Interviewer: What surface of the target does this antibody cover?

Designer: A mostly helical patch, part hydrophobic and part charged, on the molybdopterin synthase sulfur carrier subunit from Thermofilaceae. Every structure and outcome here is an in silico prediction, with nothing measured.

Interviewer: These are the starting sequences, numbered sequentially along each chain rather than by an antibody scheme.

Target: MGKVEVYYFGFLTELSGKEFEEVEFPSSDKVRLRDIVRDEVKPLLDRLVILVNDISVNPDYWLKPGDTVKLLPHIGGG

Starting Fv: VH: EVQLQQSGPELVKPGASVKMSCKASGYNSTKYRMHWVKQKPGQGLEWIGYIYPGDGETKYNEKFKGKATLTSDKSSSTAYMELSSLTSEDSAVYYCARSPGLGYWGQGTLVTVSA VL: DIVMTQSPATLSVTPGDRVSLSCRASQSVIFVLHWYRQKSHESPRLLIKYADELQSGIPSRFSGSGSGSDFTLSINSVEPEDVGVYYCQNGLYPPYTFGSGTKLEIK

Backbone model:
Amino acid sequence: MGKVEVYYFGFLTELSGKEFEEVEFPSSDKVRLRDIVRDEVKPLLDRLVILVNDISVNPDYWLKPGDTVKLLPHIGGG
Amino acid sequence: EVQLQQSGPELVKPGASVKMSCKASGYNSTKYRMHWVKQKPGQGLEWIGYIYPGDGETKYNEKFKGKATLTSDKSSSTAYMELSSLTSEDSAVYYCARSPGLGYWGQGTLVTVSA
Amino acid sequence: DIVMTQSPATLSVTPGDRVSLSCRASQSVIFVLHWYRQKSHESPRLLIKYADELQSGIPSRFSGSGSGSDFTLSINSVEPEDVGVYYCQNGLYPPYTFGSGTKLEIK
Repeated sequence: MGKVEVYYFGFLTELSGKEFEEVEFPSSDKVRLRDIVRDEVKPLLDRLVILVNDISVNPDYWLKPGDTVKLLPHIGGG
Repeated sequence: EVQLQQSGPELVKPGASVKMSCKASGYNSTKYRMHWVKQKPGQGLEWIGYIYPGDGETKYNEKFKGKATLTSDKSSSTAYMELSSLTSEDSAVYYCARSPGLGYWGQGTLVTVSA
Repeated sequence: DIVMTQSPATLSVTPGDRVSLSCRASQSVIFVLHWYRQKSHESPRLLIKYADELQSGIPSRFSGSGSGSDFTLSINSVEPEDVGVYYCQNGLYPPYTFGSGTKLEIK
């Protein structure tokens, strides 16, 4: 079983219902970031800052076991 | 295709309980919250609560705490709502609806509370 | 609880009219605001999610705008099938309250 950590910042905590979760998946599977985030956050991913191991990625990024995902609302002037 | 099939209408007496179902198909039911919504005849929509079938997490509108109980059965992909201590104020159509937003709705379950 | 105030309560229009429906939240929902239409004897149907995202299968004559606490649903050319009650909903902070609705009628 592979695991990733997912952190929901700002209003995303309220929207998702969690500040943090671990998401498990069969280690033989390829898993996209968009597929593992919680339900209400999925449609918003193109509006967020998405970091995997502190590097900016897009929602179609393929996750590896041990990755840390951070989801942040866009801050500042848009 | 996402489908939500609700149980049939209920005619019940004051003081009784009723348990209705919402069977989900066409998606992995553990990944999306199931919401419940009340609509009295000729009136607007009132959010009751949700259940997240993956871990059983629930959240209720305070107005419905003690009235409604939300459960789910992952193996049958079915969400349930039980209404207790029924009064005429509970006569309504009850919908289940799936996230995100309320993008998919069941057909509704009519509950009629009659002496 | 966030109170969702919709106006007008009833809107009578002619087919082809452009219409706008207003929804105001008693406190900011940022942009987590959803719009539904309910036709007579049917379940509600999601039209717009997150203020401005058109739900799959909804005609492009529908659009949404606004942020914070003031939101608008627009129909750029009303068709007879658009008759029904339109509800907005706070989707951010539970309880996820609905507005009281705007009834759209054809003259």

Each variant is compared with the template, the best design so far. What does heavy R33Y/heavy D55E/light Y93R do?

Designer: Computed binding goes down sharply, and no reliable pose emerges. In the template, heavy R33 in CDR-H1 forms a salt bridge with target D39 and a hydrogen bond to the backbone of target L15. Tyrosine cannot supply that charge, a plausible cost. Light Y93 also rests against target E14, while heavy D55 only grazes the target.

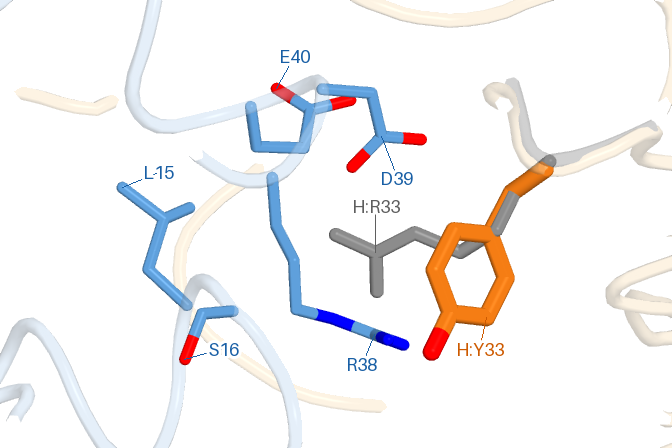
Heavy R33Y laid onto the template's pose near target L15, R38 and D39, with the old side chain gray, the new one orange and target residues blue. Each close-up shows one of several predicted models, with close polar atoms joined by dashes; the text follows the consensus of the predictions, so the two can differ.

Interviewer: And heavy P100V/light F31L/light Y93D?

Designer: It underperforms badly in silico, with no dependable placement. Heavy P100 in CDR-H3 normally lies against target E40 and P43, and valine lacks the ring that restrains the loop. Light F31 covers target F11, L44 and R47. Aspartate at light 93 could put an acid beside target E14, though the three effects cannot be separated.

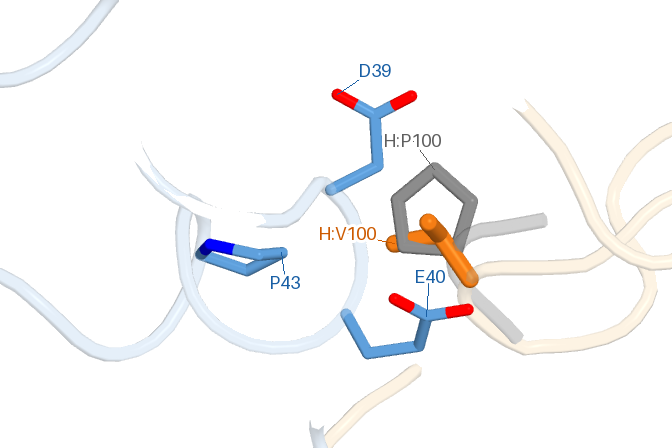
Heavy P100V with target D39, E40 and P43.

Interviewer: How about heavy S99T/heavy G101Q/light Y50W?

Designer: That is predicted to destabilize the complex severely, leaving the pose uncertain. All three original residues donate or accept hydrogen bonds: heavy S99 with target D39, and the heavy G101 backbone and light Y50 with target E40. Each replacement is bulkier and may disturb that geometry.

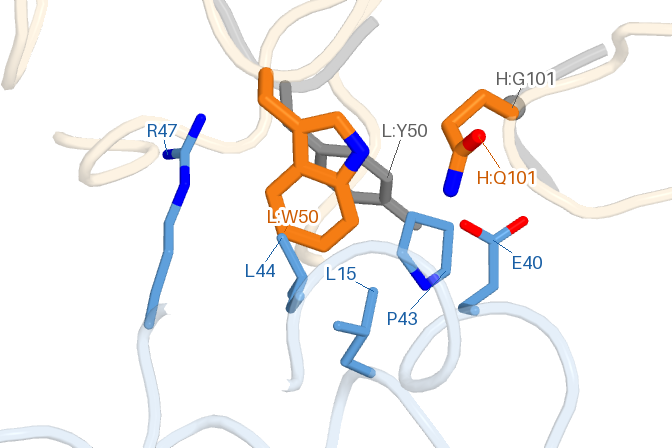
Light Y50W and heavy G101Q laid onto the template's pose near target E40, P43 and L44.

Interviewer: What happens with heavy S99L/light F31I/light G91T?

Designer: Predicted affinity decreases steeply, and the antibody finds no settled position. Leucine removes the heavy S99 hydroxyl that bonds to target D39. Isoleucine shortens light 31, and threonine adds bulk at light 91, which only brushes target L15. No single change can be blamed.

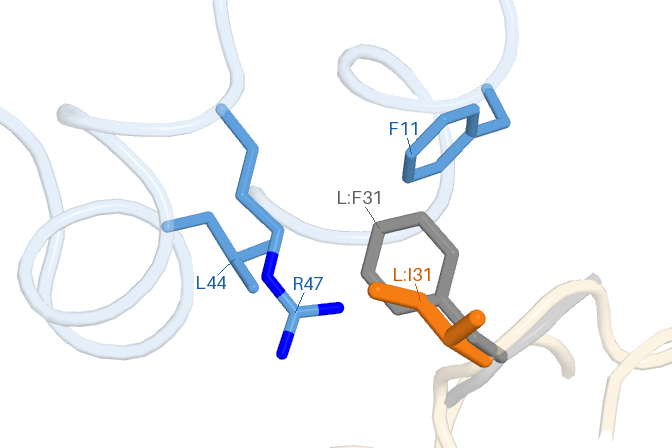
Light F31I laid onto the template's pose with target F11, L44 and R47.

Interviewer: And heavy P100D/heavy G101L/light E53V?

Designer: Computed binding goes far down, without a trustworthy structure. Aspartate at heavy 100 would sit near target D39 and E40, inviting repulsion, and leucine may restrict the backbone that heavy G101 offers to E40. Light E53 has only glancing contact with target P43 and R47 to lose.

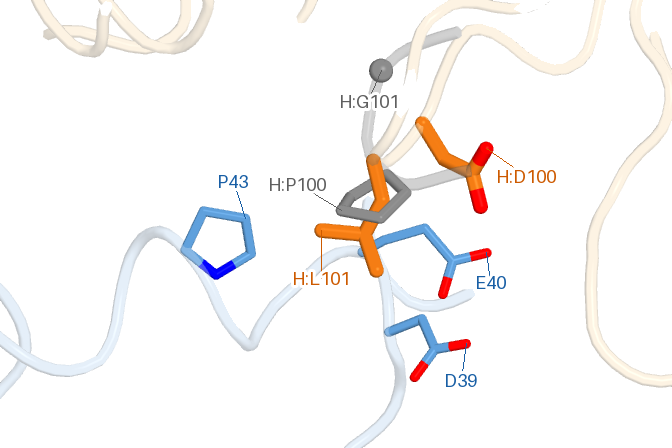
Heavy P100D and heavy G101L with target D39, E40 and P43.

Interviewer: What about light I30E/F31I/E53M?

Designer: It outperforms the template in silico and takes its place. In CDR-L1, light E30 and I31 both touch target F11, but I31 no longer reaches target L44 and R47. Light M53 in CDR-L2 now lies against those two and target P43. Light V32 and Y50 gain contact with target L15, although heavy R33 comes close to the like charge of target R38.

Flexible, nonpolar methionine plausibly suits that hydrophobic stretch better than glutamate, but no variant isolates it. Light F31I also appears in an earlier losing variant, so its value remains open.

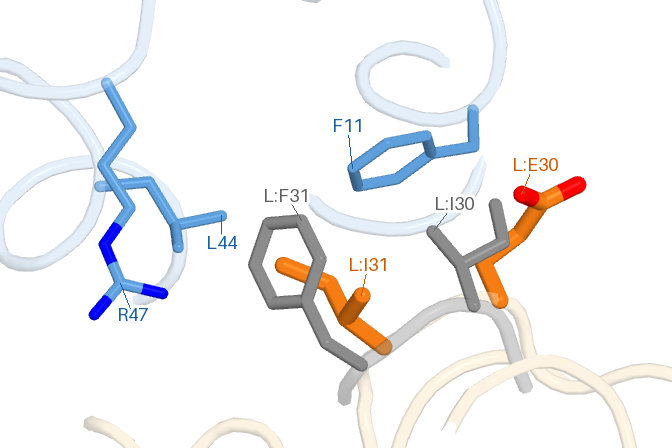
Light F31I and I30E with target F11, L44 and R47.

Interviewer: On that template, what does heavy Y52P/light E30A/light L92A give?

Designer: A large decrease in predicted affinity, and no credible pose. Heavy Y52 leans on target R38, light E30 on target F11, and light L92 on target F11, E14 and L15. Smaller side chains probably leave these surfaces uncovered, and proline may also distort CDR-H2.

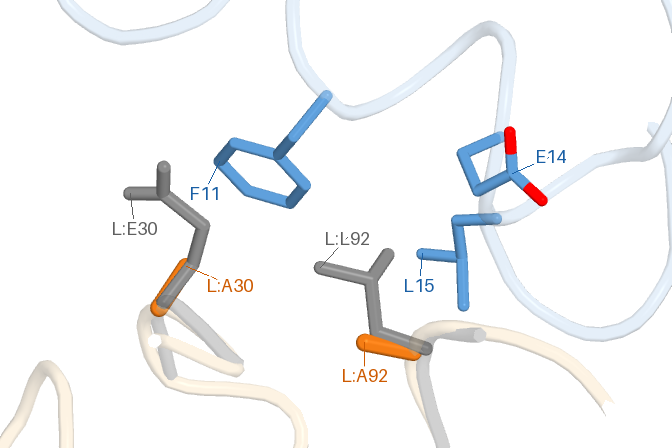
Light L92A and E30A laid onto the template's pose with target F11, E14 and L15.

Interviewer: And heavy S99T/heavy G101D/light E30L?

Designer: This one underperforms by a wide margin in silico, and its placement is unresolved. Leucine seems a reasonable neighbor for target F11, so I suspect the heavy changes. Threonine adds a methyl beside the hydrogen bond to target D39, and aspartate brings negative charge toward target E40.

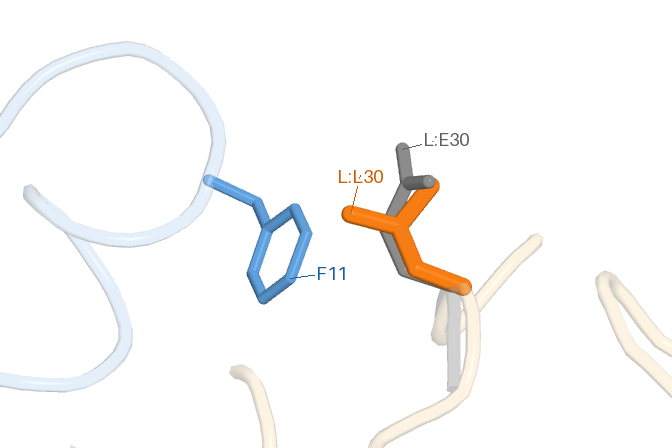
Light E30L laid onto the template's pose beside target F11.

Interviewer: How does heavy R33K/heavy P100S/light Y50S fare?

Designer: Computed binding goes down heavily. Heavy K33 forms a salt bridge with target E40, but loses arginine's hold on target D39 and its hydrogen bonds to the backbone of target L15 and S16. Charge alone apparently cannot replace arginine's several hydrogen bond donors. Heavy S100 hardly reaches the target, and light S50 gives up tyrosine's bonds to E40 and its cover over target L15, P43 and L44.

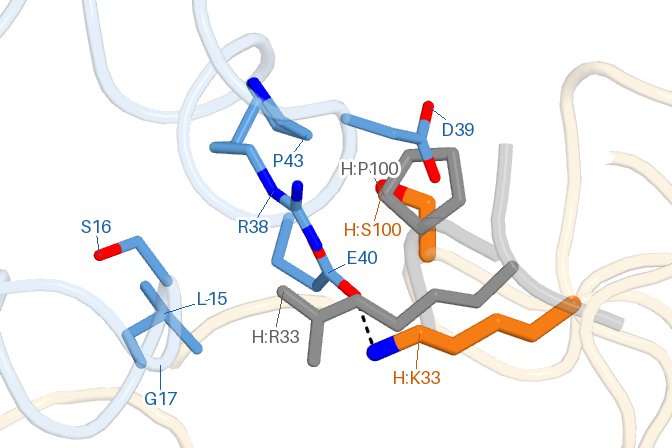
Heavy R33K and P100S with target L15, S16, D39, E40 and P43.

Interviewer: What of heavy Y32H/heavy P100Y/light I31K?

Designer: The changes are predicted to destabilize the complex greatly, and no clear pose results. Histidine offers less surface than heavy Y32 does to target D39 and K42. Tyrosine may crowd the space heavy P100 fills, and lysine at light 31 puts a charge by the nonpolar target F11.

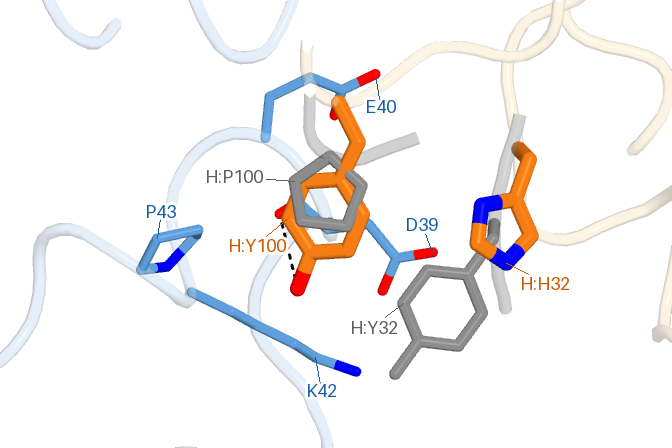
Heavy P100Y and Y32H with target D39, E40, K42 and P43.

Interviewer: And heavy G54E/light V29I/light Q55D?

Designer: Predicted affinity increases, so this becomes the template. None of these positions touches the target consistently, before or after, and light K49 loses its contact with target P43. The contacts do not explain the gain. Loop shape or longer-range electrostatics could contribute.

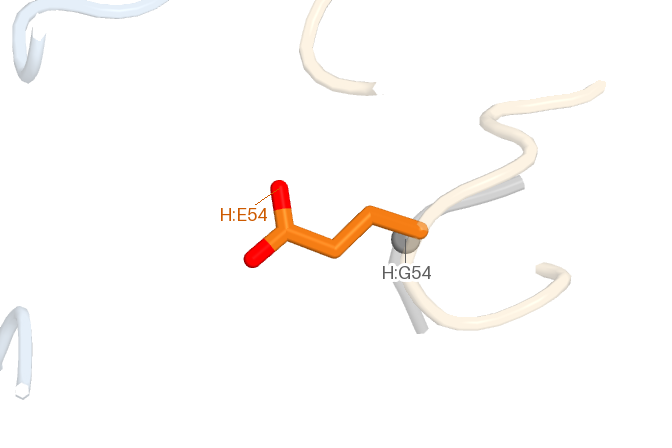
Heavy G54E, with no target residue close enough to be drawn.

Interviewer: From there, what does heavy Y52W/heavy G101E/light G91S do?

Designer: It underperforms severely in silico, with no convincing docked arrangement. Tryptophan enlarges the ring that meets target R38, and serine adds a side chain near target L15. Glutamate at heavy 101 could repel target E40. However, neutral replacements there also appear in losing variants, so glycine's size or flexibility may matter more than charge.

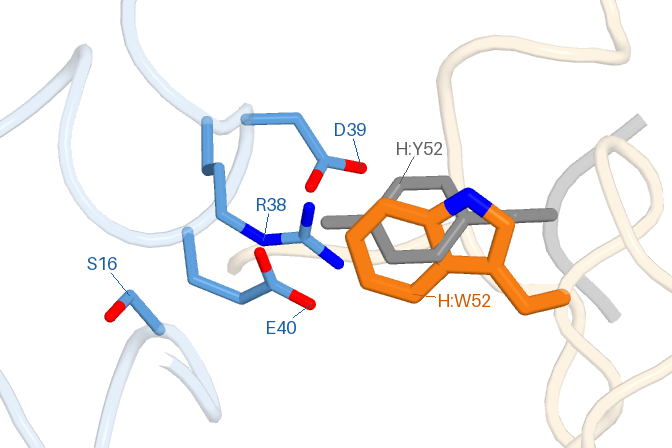
Heavy Y52W with target S16, R38, D39 and E40.

Interviewer: How about heavy E57Y/light E30D/light G91T?

Designer: Computed binding goes down a long way, and the antibody sits differently. Heavy Y57 has no lasting contact, where glutamate makes a salt bridge with target R38. Light D30 leaves target F11 and skims target H74 and G78, while light T91 just brushes F11. Losing the salt bridge may help unseat the antibody.

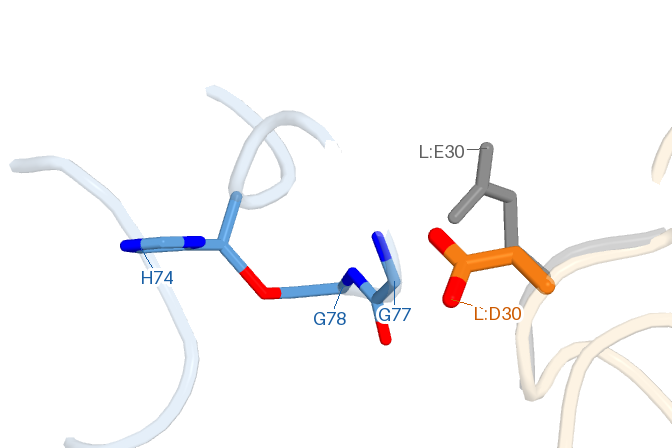
Light E30D near target H74, G77 and G78, with the old binder laid onto the new pose.

Interviewer: And light I31S/Y50W/D52M?

Designer: Predicted affinity decreases drastically, and the binding position is undetermined. Serine offers target F11 little nonpolar surface, tryptophan lacks the tyrosine hydroxyl suited to target E40, and methionine cannot keep the salt bridge from light D52 to target R47.

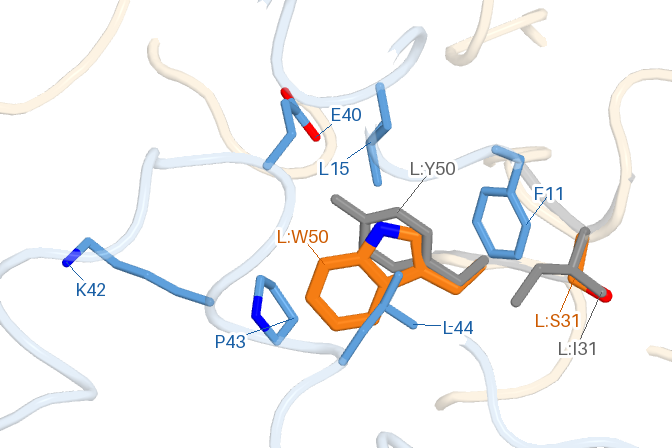
Light Y50W and I31S laid onto the template's pose near target F11, L15, E40, P43 and L44.

Interviewer: What about heavy S99G/light D52S/light L92F?

Designer: It is predicted to destabilize the complex substantially. Light F92 retains the contacts with target F11, E14 and L15, but heavy G99 loses the hydrogen bond to target D39, and light S52 cannot form the salt bridge with target R47. Heavy P100 gains contact with D39, yet heavy R33 loses its bond to L15, heavy Y52 leaves target R38, and heavy G101 releases target E40. The polar network seems to loosen as a whole.

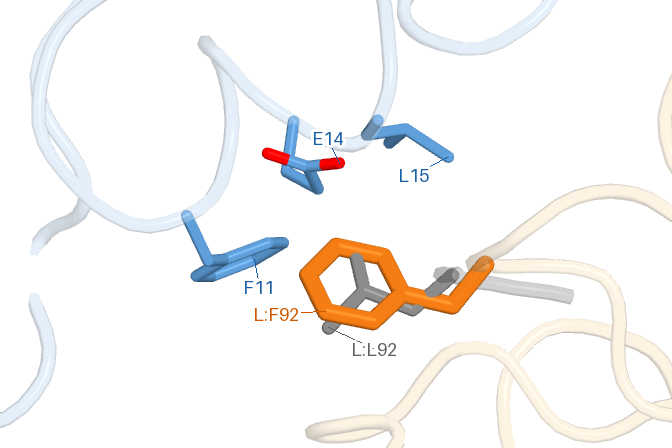
Light L92F with target F11, E14 and L15.

Interviewer: Which design comes out best overall?

Designer: The one carrying heavy G54E and light V29I/I30E/F31I/E53M/Q55D. Its computed binding is far above the starting antibody's, and its interface is predicted with confidence.

Final Fv: VH: EVQLQQSGPELVKPGASVKMSCKASGYNSTKYRMHWVKQKPGQGLEWIGYIYPEDGETKYNEKFKGKATLTSDKSSSTAYMELSSLTSEDSAVYYCARSPGLGYWGQGTLVTVSA VL: DIVMTQSPATLSVTPGDRVSLSCRASQSIEIVLHWYRQKSHESPRLLIKYADMLDSGIPSRFSGSGSGSDFTLSINSVEPEDVGVYYCQNGLYPPYTFGSGTKLEIK

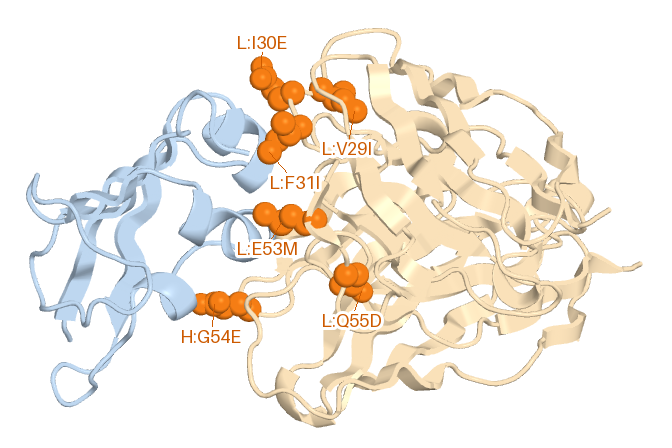
The whole final complex, with the target pale blue, the binder pale orange and side chains that differ from the start as orange spheres.

Interviewer: So what does this target want from a binder?

Designer: Because the changes come in groups, individual preferences are inferences. Around target D39 and E40, the predictions favor precise hydrogen bonding: arginine at heavy 33, serine at heavy 99, a compact proline and glycine at heavy 100 and 101, and tyrosine at light 50. They favor acids at heavy 57 and light 52 to meet target R38 and R47, and tyrosines at heavy 32 and 52 against target K42 and R38.

Over target F11, L15, P43 and L44, they favor nonpolar cover from light I31, V32, M53 and L92. They argue against adding bulk or acid at heavy 99 to 101, stripping away that cover, or giving up the salt bridges.